The target was a bacterial four helix bundle protein.

Target sequence: MHNFKELKIWQKAIKVAEQVYILSSRFPSEEKYGLISQIRRSAISIPSNIAEGAGRNTNGEFKNFLGIANGSTNELCTQLIISEHLKLISEENIKPIINDLMEIQKMNFTLIKKFTN

Starting minibinder sequence: MTEEEKQKLLKELREAMEEVIGKEEVEKTYEGLEKLPPEVKEFMEDTLVGFYQIALKHAKEPQAFRALMKGIYNYLRDFVQEQLQKMKEAAQ

In silico complex, binder last:
């Protein structure tokens, strides 16, 4: 059994979600129901799916939830790039988050490979 | 997805990045990617496919699509540079 709170990938995903929340609070309020909502949902989905998978009974189930988490990581990266393009946030401010997401993706890939024959 | 489908998407993505960034610069980055260990290259190719599929599904406006191609390229370039540097340091 995995305690998901001890998983480094989960810990990093939680930190990313916190930073995304802080960062997106600076967006104009008219984006509240659009881009802000989408970004925050993507960010929370990452650690949520890692935790869900870690609580499952088989490596195949864990692998499936890690795949969902990786999809959310891709979506969050995409949303941050678009936010920078729209001048809602600077490249300087998204770069540390993008770097952390790249690390999450590397960890995710390693874990998925572990559970694949 | 099939390996054939994956390679088609990777080719389309590379061509889109070449249009936005420039063929010579993208080629140099891909030469670096080819030097990486097979499993490291596989990681990056899977990630690129994921990014491209999202861009195709959601970025209908040309300017948004171009911004994504630039962002994806920067991600690829930074990854390749980091991995090549790690390989150089490990060889010392």
């Amino acid at each position: 059994m995995h305690n998901f709170k001890e998983l480094k990938i989960w810990q990093k995903a939680i930190k990313v979600a916190e930073q995304v929340y802080i960062l997106s609070s600076r967006f104009p309020s008219e984006e509240k129901y659009g881009l802000i909502s989408q970004i925050r949902r993507s960010a929370i989905s990452i650690p949520s799916n890692i935790a869900e998978g870690a609580g499952r009974n088989t490596n195949g189930e864990f692998k499936n939830f890690l795949g969902i988490a990786n999809g959310s990581t891709n979506e969050l990266c995409t949303q941050l790039i678009i936010s920078e393009h729209l001048k809602l946030i600077s490249e300087e401010n998204i770069k540390p988050i993008i770097n952390d997401l790249m690390e999450i993706q590397k960890m995710n890939f390693t874990l998925i490979k572990k559970f694949t024959n | 997805m099939t390996e054939e489908e994956k390679q088609k998407l990777l080719k389309e993505l590379r061509e889109a990045m070449e249009e936005v960034i420039g063929k010579e610069e993208v080629e140099k980055t891909y030469e670096g990617l080819e030097k990486l260990p097979p499993e490291v290259k596989e990681f990056m190719e899977d990630t690129l496919v994921g990014f491209y599929q999202i861009a195709l599904k959601h970025a209908k406006e040309p300017q948004a699509f171009r911004a994504l191609m630039k962002g994806i390229y920067n991600y690829l370039r930074d990854f390749v540079q980091e991995q090549l540097q790690k390989m150089k340091e490990a060889a010392q």

All structures and binding effects described here were predicted by computation, and none was measured.

The first trial put valine in place of Gly50 in the binder's third helix, and it ranked far worse than its parent, the starting design. Glycine had only grazed the target's Asn74, and with valine the binder could not be placed reliably. There may have been no room for a branched side chain.

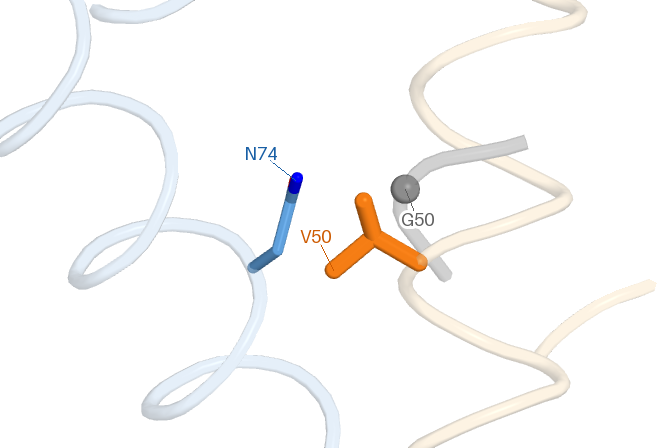
Valine in place of Gly50 near target Asn74, with the old residue gray, the new one orange and the target's residues blue. These views use one predicted model apiece and draw its polar contacts as dashes; a bond that most other predictions lack is treated as absent in the text.

Leucine in place of Asp46, in the same helix, was expected to enhance affinity, and this design became the parent. Both side chains merely brushed the target's Phe109, so the contacts did not explain the gain. Possibly a nonpolar residue suited that aromatic neighborhood better than a charged one.

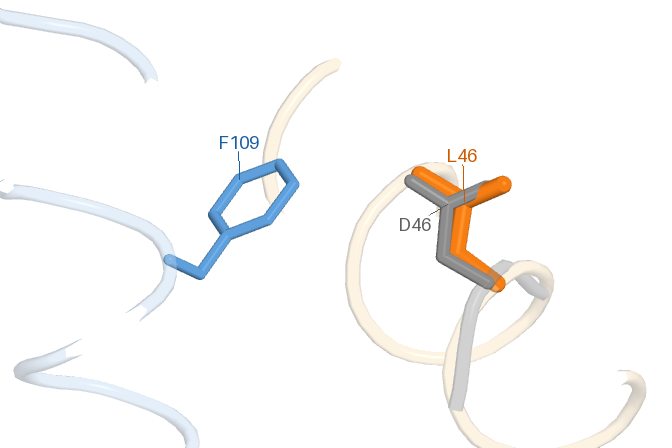
Leucine in place of Asp46, with target Phe109.

With isoleucine in place of Glu42, the predicted effect was negative. This third-helix glutamate had rested against the target's Phe109 and formed a salt bridge with its Lys113, whereas isoleucine kept only a faint contact with the ring. The binder's Glu39 took over the salt bridge, apparently without making up the loss.

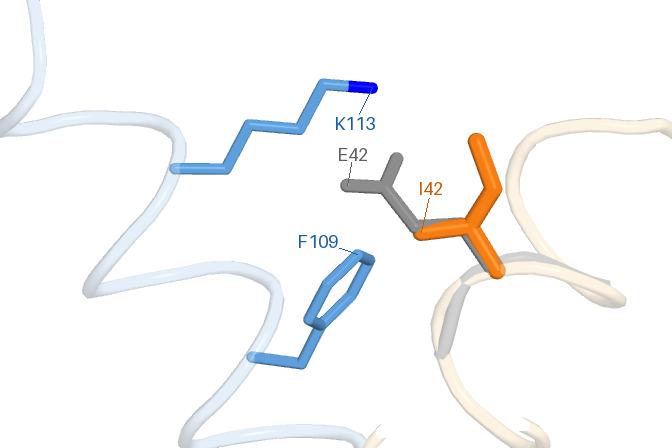
Isoleucine in place of Glu42, with target Phe109 and Lys113.

Leucine in place of Thr47, also in the third helix, ranked far below the parent. Threonine had lightly touched the target's Gln105, and the mutant had no dependable bound arrangement. The added bulk or the lost hydroxyl could have been responsible.

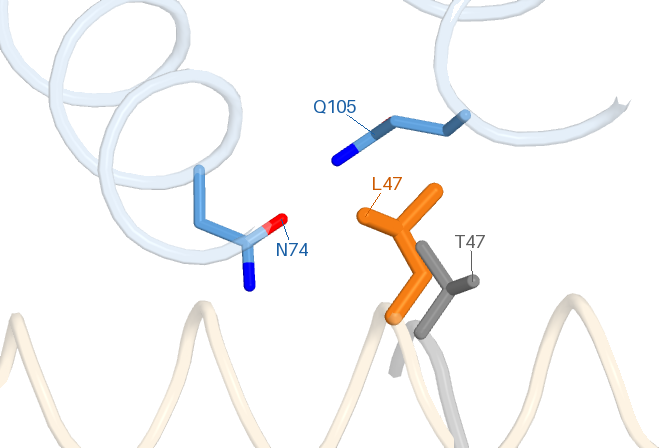
Leucine in place of Thr47, with target Asn74 and Gln105.

In the fourth helix, arginine in place of Phe79 was expected to reduce affinity sharply. The ring had lain against the target's Met102 and Lys106, but no convincing complex emerged with arginine. A positive charge was probably a poor substitute for a nonpolar face beside methionine and a lysine.

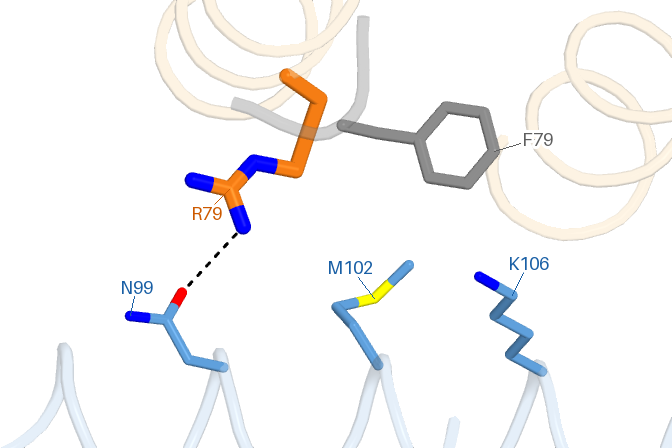
Arginine in place of Phe79, with target Asn99, Met102 and Lys106.

The next trial, tyrosine in place of Gln63 in the fourth helix, ranked worse. Like glutamine, tyrosine scarcely reached the target's His85. The ring added no packing, and the contacts left the decline unexplained.

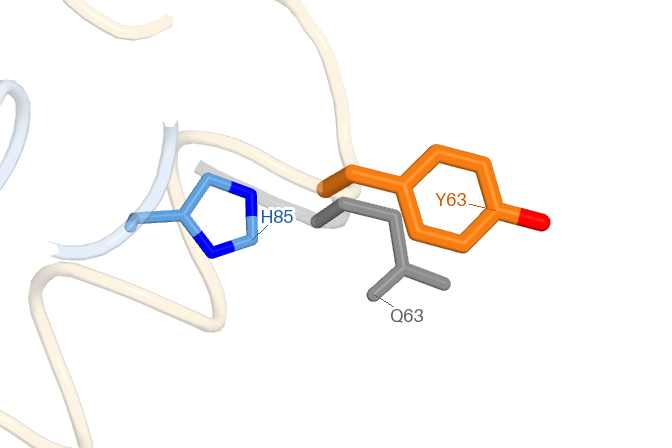
Tyrosine in place of Gln63, with target His85.

Histidine in place of Tyr75 had a strongly negative predicted effect. From the fourth helix, tyrosine had packed against the target's Ile98 and Met102 and hydrogen-bonded to its Gln105. With histidine the binding position was uncertain, perhaps because a shorter, more polar ring could not do both jobs.

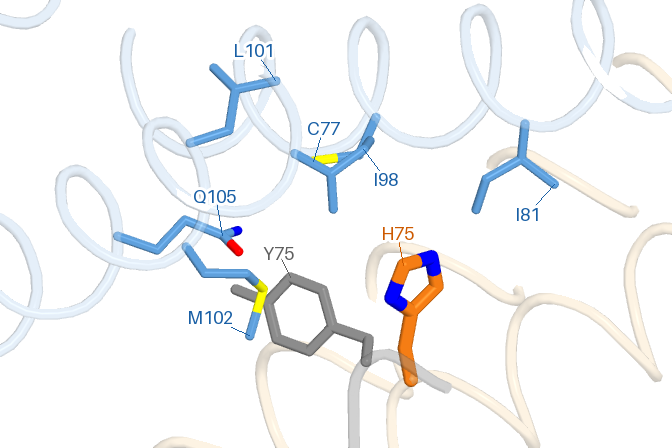
Histidine in place of Tyr75, with target residues including Ile98, Met102 and Gln105.

Tyrosine in place of Leu68 ranked much worse than the parent. This fourth-helix leucine had nestled against the target's Thr78, Ile81 and Ile82, and the mutant gave no trustworthy bound structure. That largely aliphatic patch may have been unable to fit a long, flat side chain.

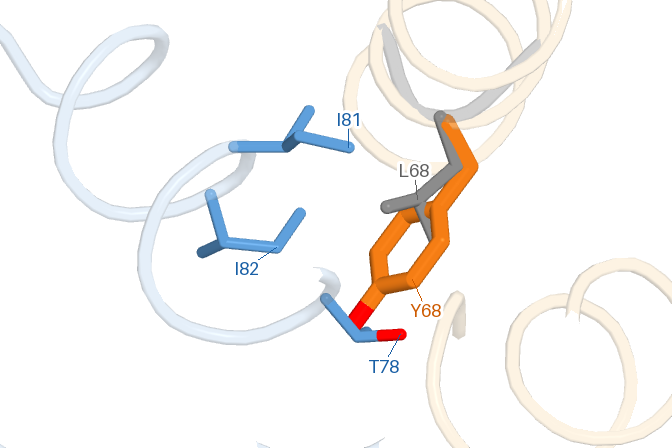
Tyrosine in place of Leu68, laid onto the parent's pose, with target Thr78, Ile81 and Ile82.

One position earlier, aspartate in place of Ala67 was expected to reduce affinity greatly. Alanine had sat against the target's His85, whereas aspartate left the binder without a reliable placement. A carboxylate is costly to strip of water, which plausibly counted against it at such close quarters.

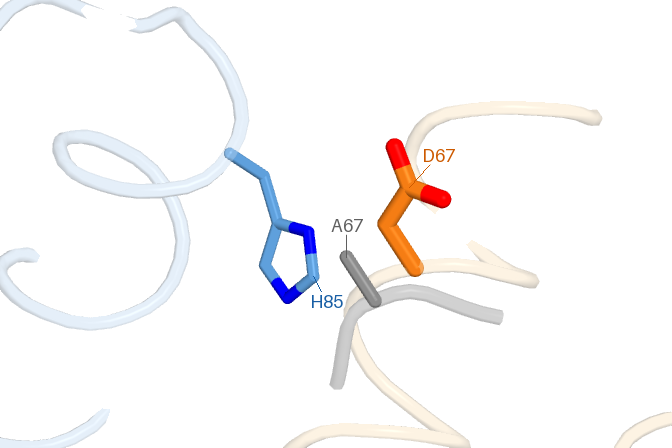
Aspartate in place of Ala67, with target His85.

Isoleucine in place of Ala64, in the same helix, ranked far better and joined Leu46 in the new parent. Alanine had only skimmed the target's Ile82 and His85, while isoleucine packed against Ile82. The binder's third helix gained contacts too: His58 met the same Ile82, and Lys57 formed a salt bridge with the target's Glu75. The larger hydrophobic side chain probably filled a gap and helped both helices settle.

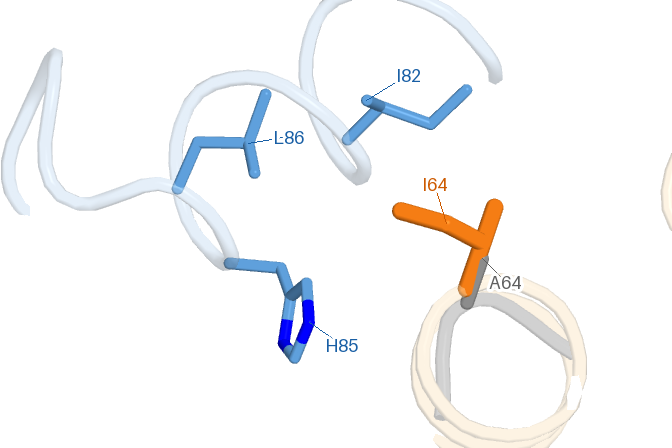
Isoleucine in place of Ala64, with target Ile82, His85 and Leu86.

For tyrosine in place of Phe51, in the third helix, the predicted effect was strongly negative. The ring still lay on the target's Asn74 and Cys77 and added a hydrogen bond to its Gln105, while binder Glu39 gained packing with target Phe109. However, the binder's Lys57 salt bridge and His58 packing disappeared. Accommodating the hydroxyl may have shifted the helix at a cost greater than the hydrogen bond repaid.

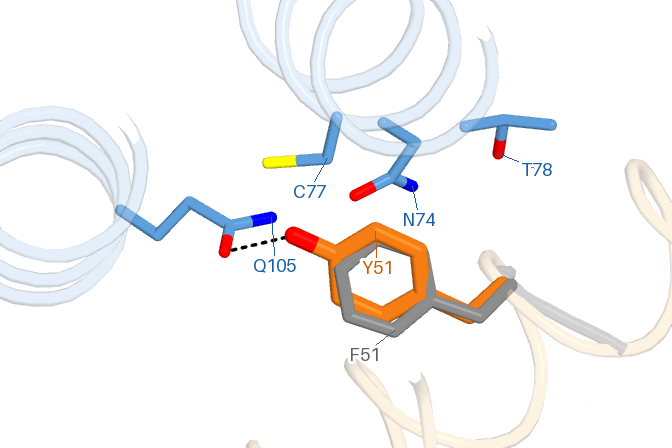
Tyrosine in place of Phe51, with target Asn74, Cys77, Thr78 and Gln105.

Phenylalanine in place of Leu68 ranked far worse. It kept leucine's contacts with the target's Thr78 and Ile82 but lost Ile81. The binder's Lys57, His58 and Ile64 also lost their interactions, although its Glu39 came to rest on target Phe109. Since tyrosine had also fared badly here, aromatic shape seemed a likelier problem than the hydroxyl.

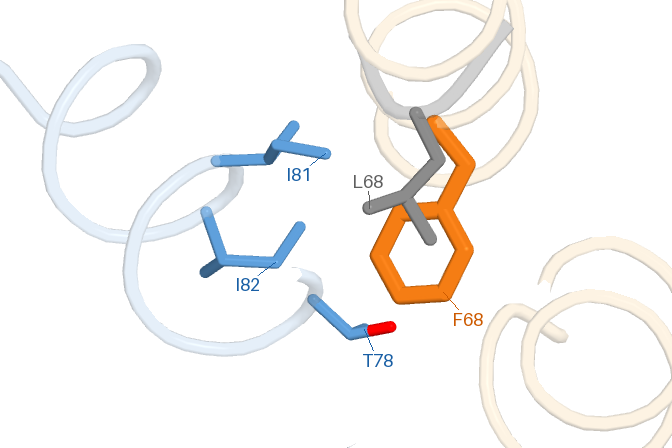
Phenylalanine in place of Leu68, with target Thr78, Ile81 and Ile82.

Asparagine in place of Glu39, in the third helix, was expected to reduce affinity substantially. Either residue made only glancing contact with the target's Phe109, yet the binder's distant Lys57 and His58 lost their partners. Removing the negative charge may have mattered, but the local contacts did not show how.

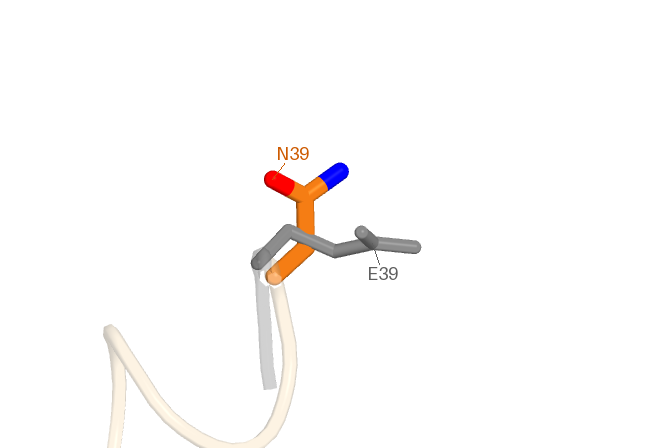
Asparagine in place of Glu39, with no target residue near enough to draw.

Histidine in place of Tyr75 was tried again, now on the parent carrying Ile64, and ranked far worse. Histidine retained the target's Met102 but lost the packing with its Ile98 and the hydrogen bond to its Gln105. The binder's Glu42 and Lys57 also lost their interactions. This supported the idea that tyrosine's reach helped seat the wider interface.

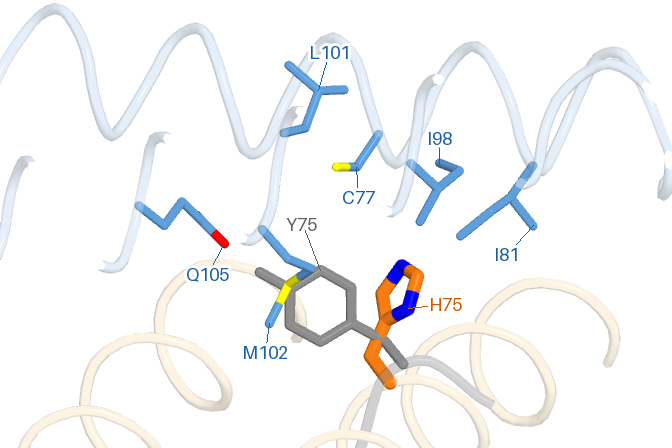
Histidine in place of Tyr75, with target Cys77, Ile81, Ile98, Leu101, Met102 and Gln105.

Valine in place of Leu46 had an essentially neutral predicted effect, so leucine stayed. Each just brushed the target's Phe109. The earlier gain here may therefore have owed more to replacing aspartate with something nonpolar than to leucine's particular shape.

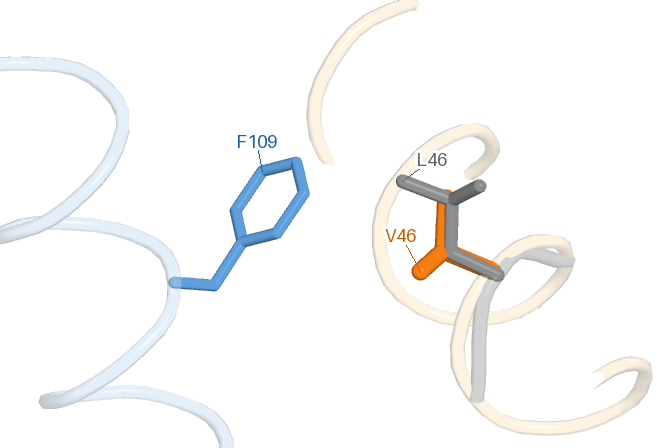
Valine in place of Leu46, with target Phe109.

Aspartate in place of Glu39 ranked about level with the parent, which kept its glutamate. Contact with the target's Phe109 remained marginal. Aspartate resembles asparagine in size but retains the charge, so the two trials together suggested that charge mattered more than length here.

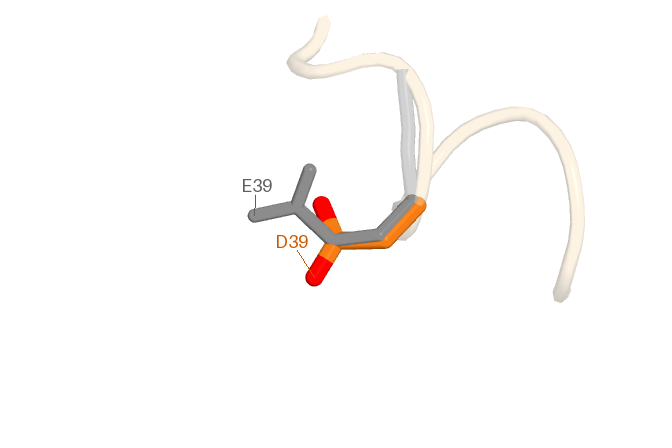
Aspartate in place of Glu39, with no target residue close enough to show.

Tryptophan in place of Phe43, in the third helix, was expected to reduce affinity. It preserved the packing against the target's Gln105, Lys106 and Phe109 and added a hydrogen bond to the Gln105 backbone. However, binder Glu42 lost its hold on target Phe109 and Lys113, with the salt bridge passing to binder Glu39. The bigger ring may have displaced its neighbor.

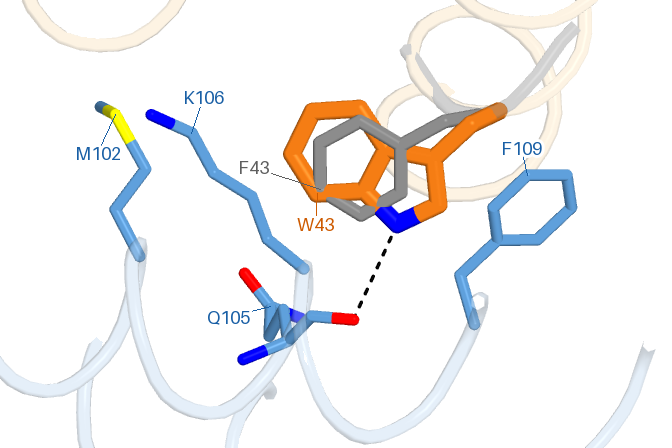
Tryptophan in place of Phe43, with target Met102, Gln105, Lys106 and Phe109.

Aspartate in place of Lys86, in the fourth helix, left predicted affinity about unchanged and was not kept. Lysine had stood near the like-charged Lys106 of the target, while aspartate found no consistent partner. The apparent repulsion had probably cost little.

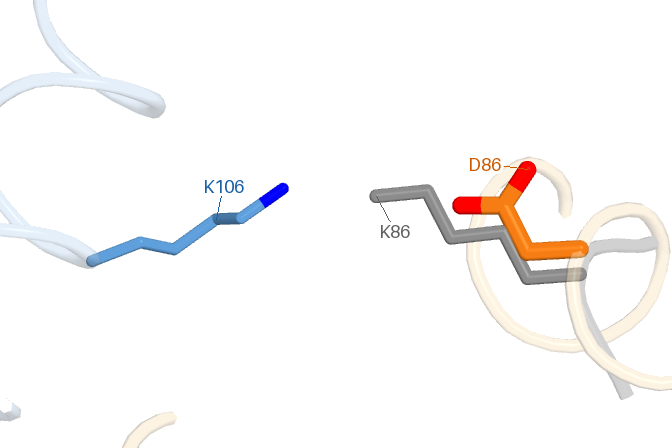
Aspartate in place of Lys86, with target Lys106.

Glutamate in place of Phe51 had a large negative predicted effect. The ring had covered the target's Asn74 and Cys77, and without it the complex could not be modelled with confidence. Together with the tyrosine mutation, this suggested a preference for a wholly nonpolar side chain.

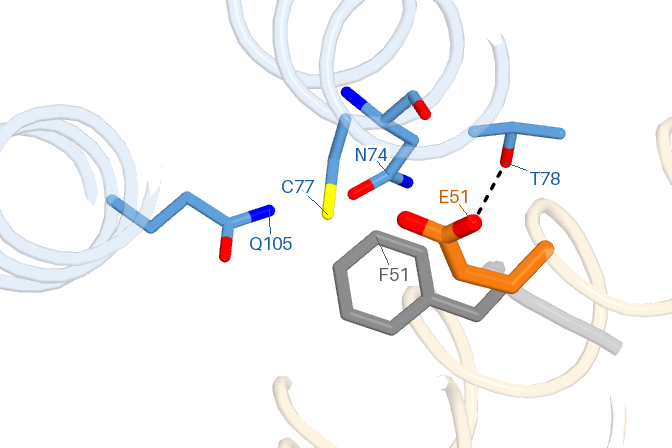
Glutamate in place of Phe51, with target Asn74, Cys77, Thr78 and Gln105.

The best design overall carried leucine in place of Asp46 and isoleucine in place of Ala64. It ranked far better than the starting design, and its interface was predicted with confidence.

Final sequence: MTEEEKQKLLKELREAMEEVIGKEEVEKTYEGLEKLPPEVKEFMELTLVGFYQIALKHAKEPQIFRALMKGIYNYLRDFVQEQLQKMKEAAQ

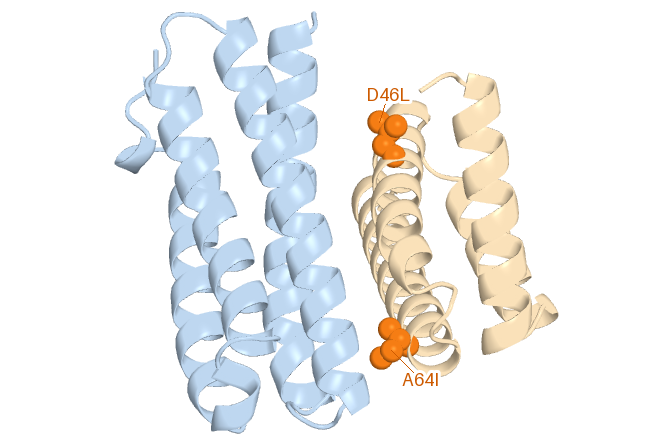
The whole final complex, with the target pale blue, the binder pale orange and its changed side chains, Leu46 and Ile64, as orange spheres.

Against this target, the predictions favored closely fitted hydrophobic packing supported by salt bridges. On the binder's fourth helix, that meant aliphatic Ile64 and Leu68 at the patch around target Ile82, and small Ala67 against target His85. Further along, it meant Tyr75 reaching target Ile98, Met102 and Gln105, and Phe79 covering target Met102 and Lys106. On the third helix, phenylalanine was favored at position 43, facing target Gln105, Lys106 and Phe109, and at 51, facing target Asn74 and Cys77, along with a nonpolar residue at 46 and an acidic one at 39.

Binder Glu42 paired with target Lys113, and binder Lys57 with target Glu75. The binder's Ile54 added packing around target Thr78, and its Glu82 formed a salt bridge with target Lys106, although positions 54, 57 and 82 were never varied.

The predictions argued against extra bulk at binder positions 43, 47 and 50, tyrosine at 63, aromatic rings at 68, histidine at 75, and the charges tried at 51, 67 and 79. They also favored preserving the existing contacts over gaining a hydrogen bond at their expense.